Q: The target is the NlpC/P60 domain of the probable endopeptidase MT2245 from Mycobacterium tuberculosis.

Target sequence: GGDRTAVVQAALTQVGAPYAWGGAAPGGFDCSGLVMWAFQQAGIALPHSSQALAHGGQPVALSDLQPGDVLTFYSDASHAGIYIGDGLMVHSSTYGVPVRVVPMDSSGPIYDARRY

Starting nanobody, numbered sequentially: QVQLQESGGGLVQPGGSLRLSCAASGFTFSFFDMSWVRQAPGEGREWVSYINLDGSTTYYADSVKGRFTIARDNVKNTLYLLMDSLKSDDTAVYYCARWLNVVNGVIYLEDADVWGQGTQVTVSS

Backbone model:
């Protein structure tokens, strides 16, 4: 609901931040670090692990996505991002690519969607 | 459906003022940076002004600094451009556009993903 507006807005303030393996704070994020940090700004503690994110919270059908839902990718759930509506997500993808908004289907096959 | 619709254009004398509006619908307006872009007859599109998602940061093209003011109302889902001291060189179709991924004031037209239909501004004596 409206509580996840704050999660999305927090993540969007980090557009342009560099990718950093193991990063979870402004100045550098890996994929699950951005998710964890954004939820922390709304008072919600999540694990720094895309695999753990893929199996927590409540499952969400892709037809029912809402801004703030967590998307995970690839058969091993090795990547994560935050859905922001309109088929878009914000994520920290890989070295040399800053945090950015992209189409949700641009990062490879979706593993699952979760609502926290 | 995601939509941007401009209004407020018209014919004005040099030195005059206009206020353009852009109504947004079909998306969460407060999640997106926005810009005004203009296109004079026979020319390419020229970025005019930018405002970030909460209105705290604005940028202007040098050609309009001190004369134009960008603003947004996230309650009414509306983007504005207040144009003062208009010159004949400001004659153009003005577009509002939804922007993705603007960092440190570097603005690329290819980062716009949704465009309005445009509103004509004509400055002539």
């Amino acid at each position: 609901g409206g509580d996840r507006t704050a999660v999305v807005q927090a993540a969007l303030t980090q557009v342009g931040a560099p990718y950093a393996w193991g990063g979870a704070a402004p100045g550098g994020f890996d994929c699950s670090g951005l998710v964890m940090w954004a939820f922390q700004q709304a008072g919600i503690a999540l694990p720094h692990s895309s695999q753990a994110l893929a199996h927590g919270g409540q499952p969400v059908a892709l037809s029912d996505l809402q801004p703030g839902d967590v998307l995970t990718f690839y058969s091993d759930a090795s990547h994560a991002g935050i859905y922001i509506g309109d088929g878009l997500m914000v994520h920290s993808s890989t070295y040399g690519v800053p945090v950015r908004v992209v189409p949700m289907d641009s990062s490879g096959p979706i593993y699952d969607a979760r609502r926290y | 459906q995601v939509q941007l619709q401009e209004s407020g254009g018209g014919l004005v004398q040099p030195g005059g003022s206009l206020r353009l509006s852009c109504a947004a619908s079909g998306f969460t307006f407060s999640f997106f940076d926005m810009s005004w872009v203009r296109q004079a007859p026979g020319e390419g599109r020229e970025w005019v002004s930018y405002i970030n998602l909460d209105g705290s940061t604005t940028y202007y093209a040098d050609s309009v600094k001190g004369r134009f003011t960008i603003a947004r109302d996230n309650v009414k889902n509306t983007l504005y451009l207040l144009m003062d001291s208009l010159k004949s060189d400001d004659t153009a179709v003005y577009y509002c556009a939804r922007w993705l991924n603007v960092v440190n004031g570097v603005i690329y037209l290819e980062d716009a993903d949704v465009w309005g239909q445009g509103t004509q501004v004509t400055v002539s004596s």

All structures and binding changes here are computed predictions, not measurements.

Consider F31L with S56D in the binder. Does the pair raise, lower, or preserve predicted binding?

A: It lowers it sharply. F31 lies against target T5, V8, Q9, L12 and P67, while S56 has no stable contact. The mutant cannot be placed reliably on the target, and neither mutation can be blamed alone.

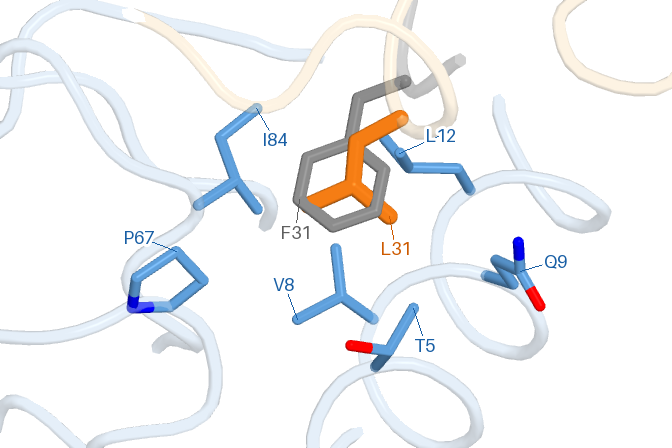
F31L near target V8, Q9 and P67, with the old side chain gray, the new one orange and target residues blue. These views use one predicted model apiece and draw its polar contacts as dashes; some don't hold up in repeat predictions, and the text doesn't count them.

Q: Should E110D be considered a downgrade from the starting design?

A: No, it is predicted to be a lateral move. Neither acidic side chain engages the target steadily. Binder L53 loses contact with target L12 at little apparent cost, and the starting design stays.

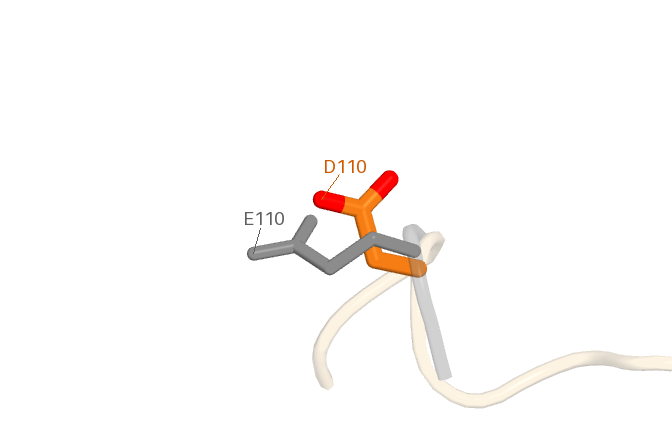
E110D, with no target residue close enough to draw.

Q: Choose one label for S30Q with N101W: beneficial, detrimental, or neutral.

A: Strongly detrimental in the prediction. S30 only grazes target Q9, but N101 rests against target R100 and V101 and hydrogen-bonds to the V101 backbone. Tryptophan may be too bulky there, though no dependable complex emerges to show it.

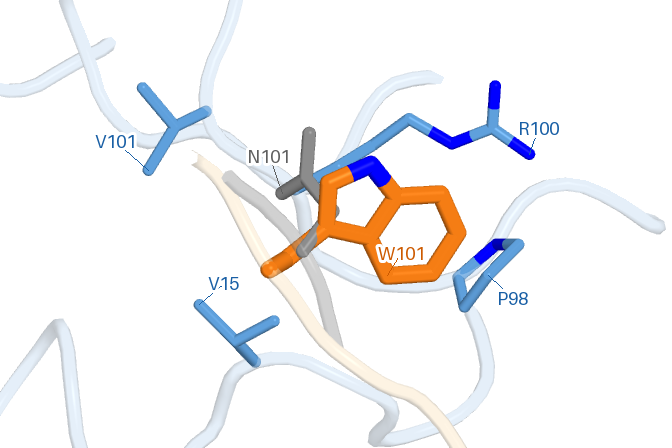
N101W beside target R100 and V101.

Q: True or false: S30L changes binding very little.

A: False; predicted binding improves. Where serine barely reaches Q9 on the target's helix, leucine settles against it, probably because the longer side chain covers more surface. Binder V2 also gains contact with target D86. S30L is carried forward.

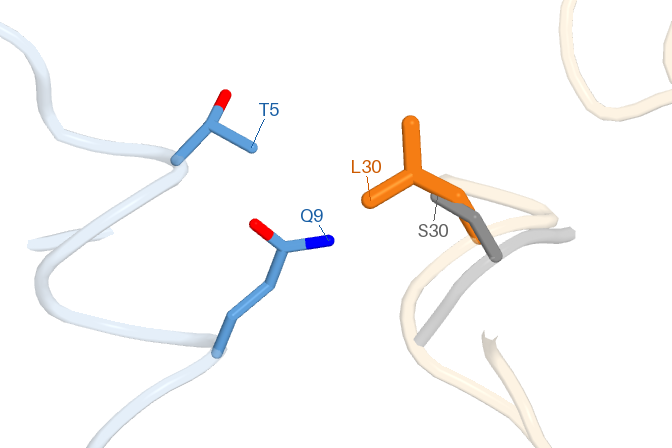
S30L beside target T5 and Q9.

Q: If we swap in T28V and N101Y, does the binder hold on any differently?

A: Yes, its modelled hold is far weaker, with no reliable placement. T28 only brushes target P67, so the likelier cause is an aromatic ring replacing the small, hydrogen-bonding N101.

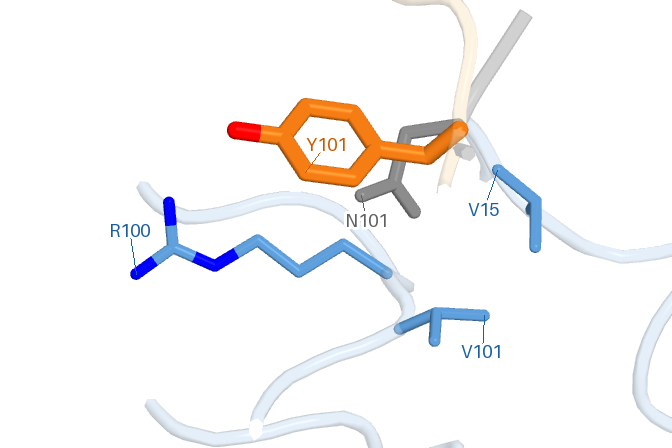
N101Y near target V15, R100 and V101.

Q: Consider F31L with L53F. Does this raise, lower, or preserve binding?

A: It raises predicted binding, and both mutations join S30L in the best design so far. L53 has no steady contact in the S30L design, whereas F53 spans target Q9, L12 and T13. L31 keeps target V8, Q9 and P67 but gives up T5 and L12. Binder L30 trades its packing against target Q9 for a backbone hydrogen bond. The new ring plausibly covers helix surface that the smaller L31 vacates, but the credit belongs to the pair.

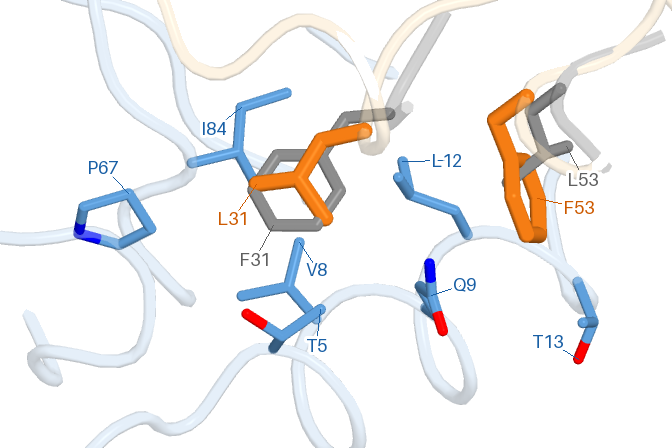
F31L and L53F near target V8, Q9, L12, T13 and P67.

Q: Is L31Y with N104G a downgrade from that design?

A: No, the predictions are about level, so neither mutation is kept. Y31 retains leucine's contacts, adds target T5 and L12, and hydrogen-bonds to T5, while binder L30 again leans on target Q9. Position 104 stays disengaged. The contacts do not explain why these additions bring no gain.

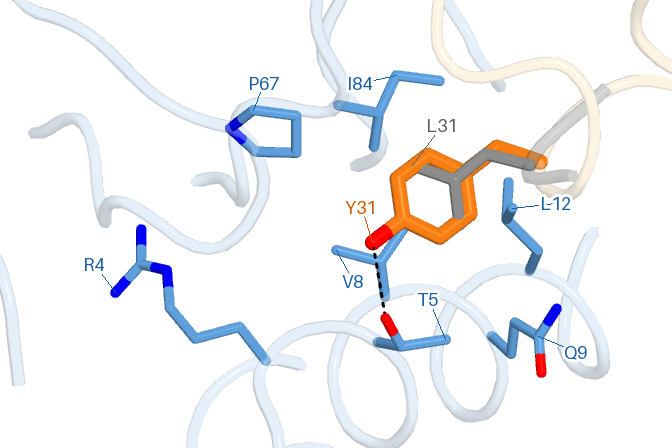
L31Y among target T5, V8, Q9, L12 and P67.

Q: Which label fits F32W with N101R: beneficial, detrimental, or neutral?

A: Detrimental, by a wide computed margin. F32 sits against the hydrophobic target residues I84 and L88, and N101 bonds to the target backbone. Both replacements are larger and may crowd these sites, but the candidate yields no trustworthy pose.

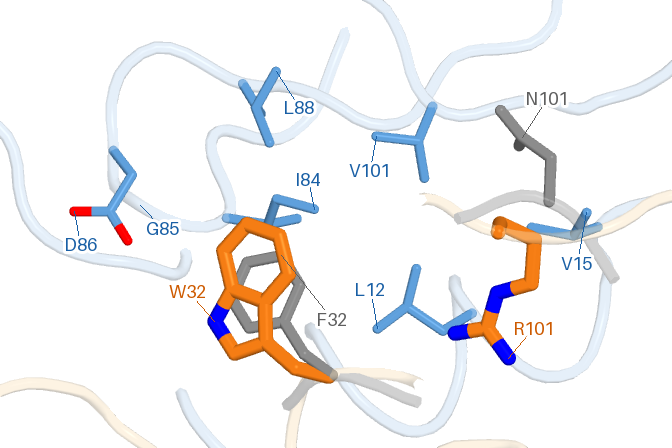
F32W and N101R near target I84, L88 and V101.

Q: True or false: compared with the best design so far, D54N changes binding very little.

A: True, as predicted. Neither side chain has a lasting target contact. Binder L31 gains target L12, and binder D111 forms a salt bridge with target R100, without evident benefit. D54N is left out.

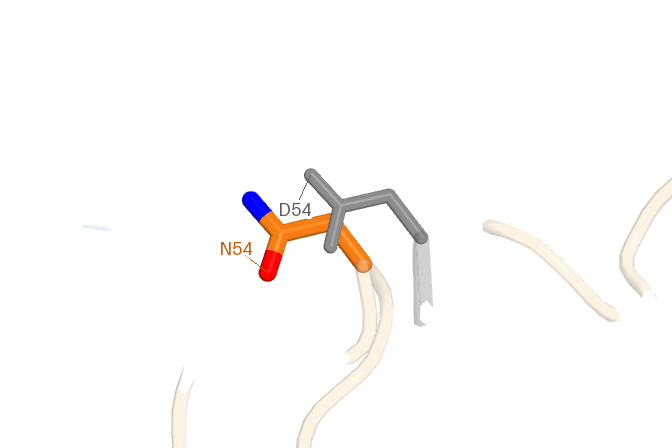
D54N, with no target residue near enough to show.

Q: With L31N and D113V, does the binder hold on any differently?

A: Yes, it is expected to lose much of its hold. L31 contacts target V8, Q9 and P67, while D113 only skims target L88. Polar asparagine may suit that largely nonpolar patch poorly, although the mutant's placement is uncertain and D113V could contribute.

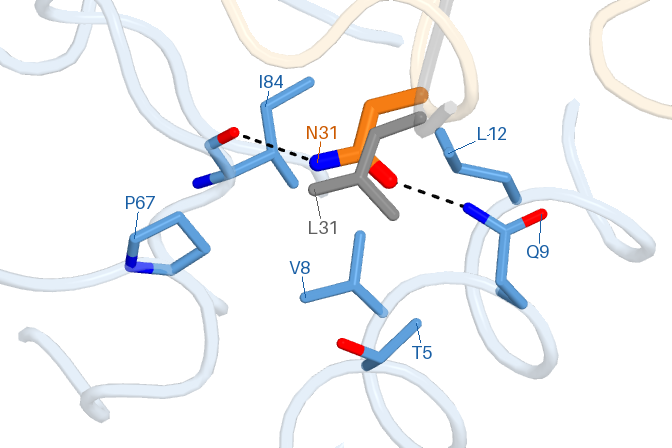
L31N facing target V8, Q9 and P67.

Q: Consider F32Y. Does it raise, lower, or preserve binding?

A: It greatly lowers predicted binding and leaves no convincing pose. The only addition is a hydroxyl on the ring that meets target I84 and L88, suggesting that this site lacks room or a hydrogen-bond partner for it.

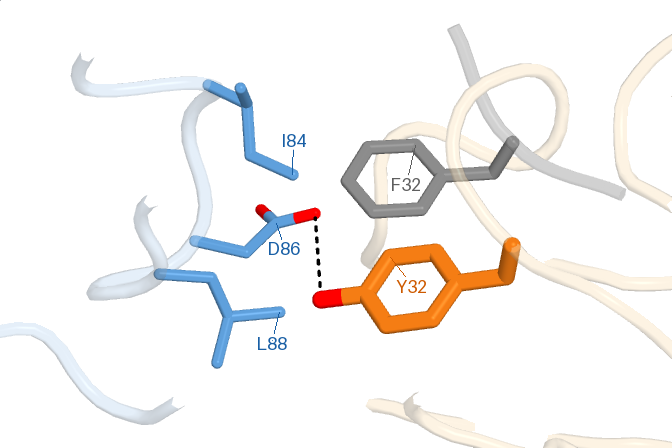
F32Y beside target I84, D86 and L88.

Q: Should L30S with V103P count as a downgrade?

A: Yes, a large predicted downgrade. S30 keeps the backbone hydrogen bond to target Q9 but loses T5. V103 lies against target V15 and G16, which proline hardly reaches. Binder L100 loses target V101, binder N101 loses target R100, and binder D113 approaches the like-charged target D86. Rigid proline may reshape the CDR3 loop, though undoing S30L probably costs something too.

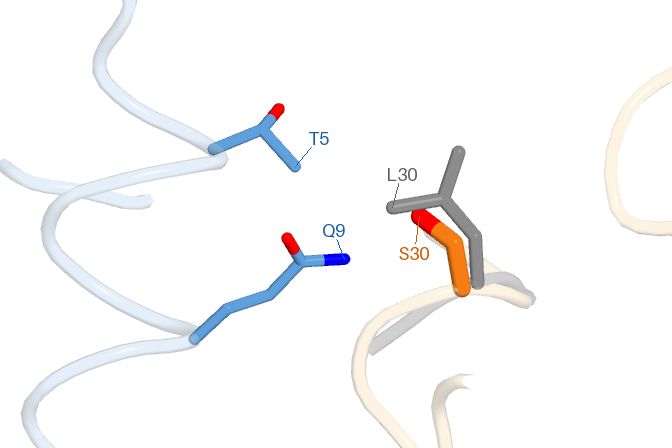
L30S beside target T5 and Q9.

Q: Is L100F with V103Y beneficial, detrimental, or neutral?

A: Heavily detrimental to modelled binding. L100 contacts target L88 and V101, and V103 meets the target loop at V15 and G16. Aromatic rings may not fit where these compact side chains do, but without a credible complex that remains an inference.

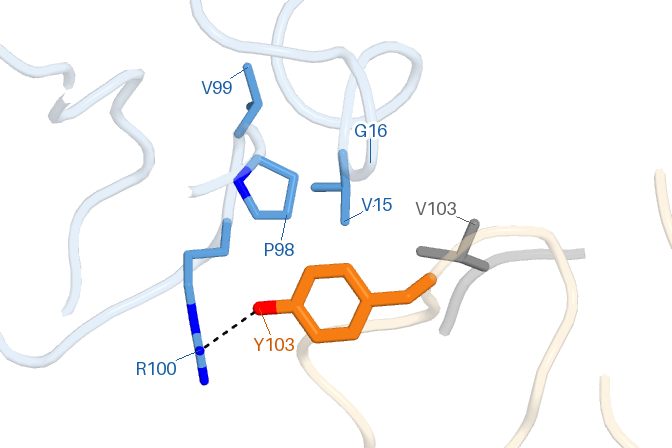
V103Y near target V15, G16 and P98.

Q: True or false: L30N with F53L changes binding very little.

A: False; computed binding deteriorates badly, and the pose becomes uncertain. The candidate removes both the leucine against target T5 and the ring across target Q9, L12 and T13. Like the first candidate, it pairs L31 with L53, hinting that L31 depends on F53, though each carries another mutation.

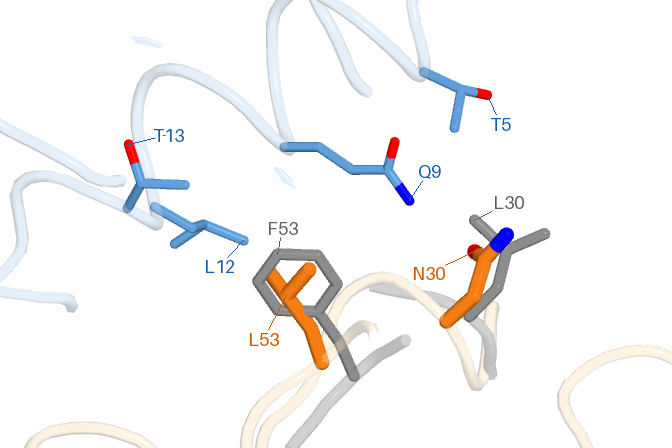
L30N and F53L along target T5, Q9, L12 and T13.

Q: If we swap in L31I and V103P, does the hold change?

A: Yes, the predicted hold is much weaker, with no reliable arrangement. Isoleucine branches nearer the backbone than leucine and may fit target V8, Q9 and P67 less well. Proline is also suspect, since both candidates carrying it in place of V103 fare badly.

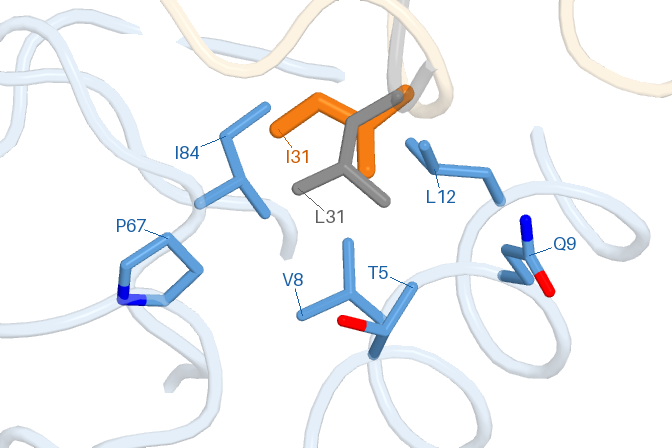
L31I near target V8, Q9 and P67.

Q: Consider D113N. Does it raise, lower, or preserve binding?

A: It raises predicted binding slightly, and is kept. Both side chains merely graze target L88, so the contacts do not explain the gain. Removing a negative charge might ease repulsion from target D86.

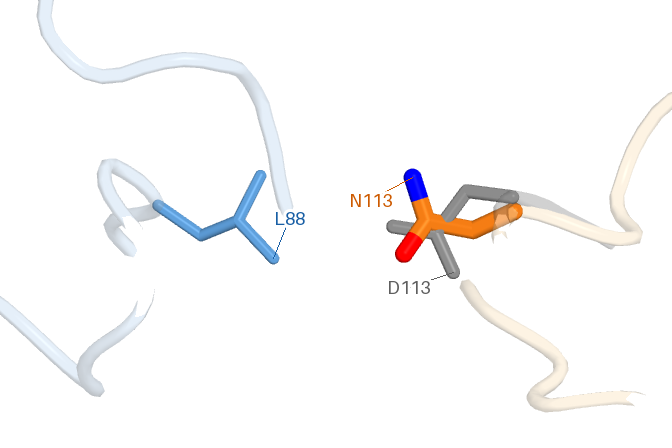
D113N beside target L88.

Q: Which design is best overall?

A: The one carrying S30L, F31L, L53F and D113N. It is predicted to bind far better than the start, with moderate confidence in its interface.

Final sequence: QVQLQESGGGLVQPGGSLRLSCAASGFTFLLFDMSWVRQAPGEGREWVSYINFDGSTTYYADSVKGRFTIARDNVKNTLYLLMDSLKSDDTAVYYCARWLNVVNGVIYLEDANVWGQGTQVTVSS

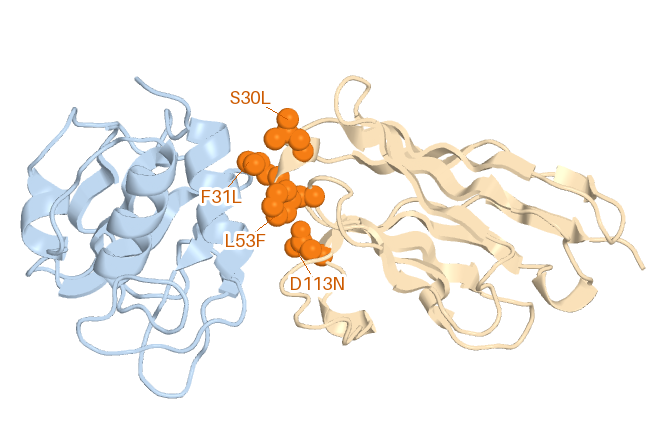
The final complex, with the target pale blue, the binder pale orange and the side chains that differ from the start as orange spheres.

Q: What does this target want from a binder?

A: The predictions favor hydrophobic coverage of the target helix from T5 to L12, plus nearby P67, using leucines at binder positions 30 and 31 and phenylalanine at 53. Tyrosine at 31 appears tolerated. They also favor phenylalanine at 32 against target I84 and L88, where even an added hydroxyl is costly.

In CDR3, the favored design keeps positively charged R98 paired with target D86, although no candidate tests that salt bridge. Aliphatic L100 meets target V101, small polar N101 bonds to that residue's backbone, and compact V103 covers target V15 and G16.

The predictions argue most directly against F32Y. They also disfavor bulky replacements at 100, 101 and 103, proline at 103, small polar residues at 30, and asparagine or isoleucine at 31, though most of that evidence comes from paired mutations.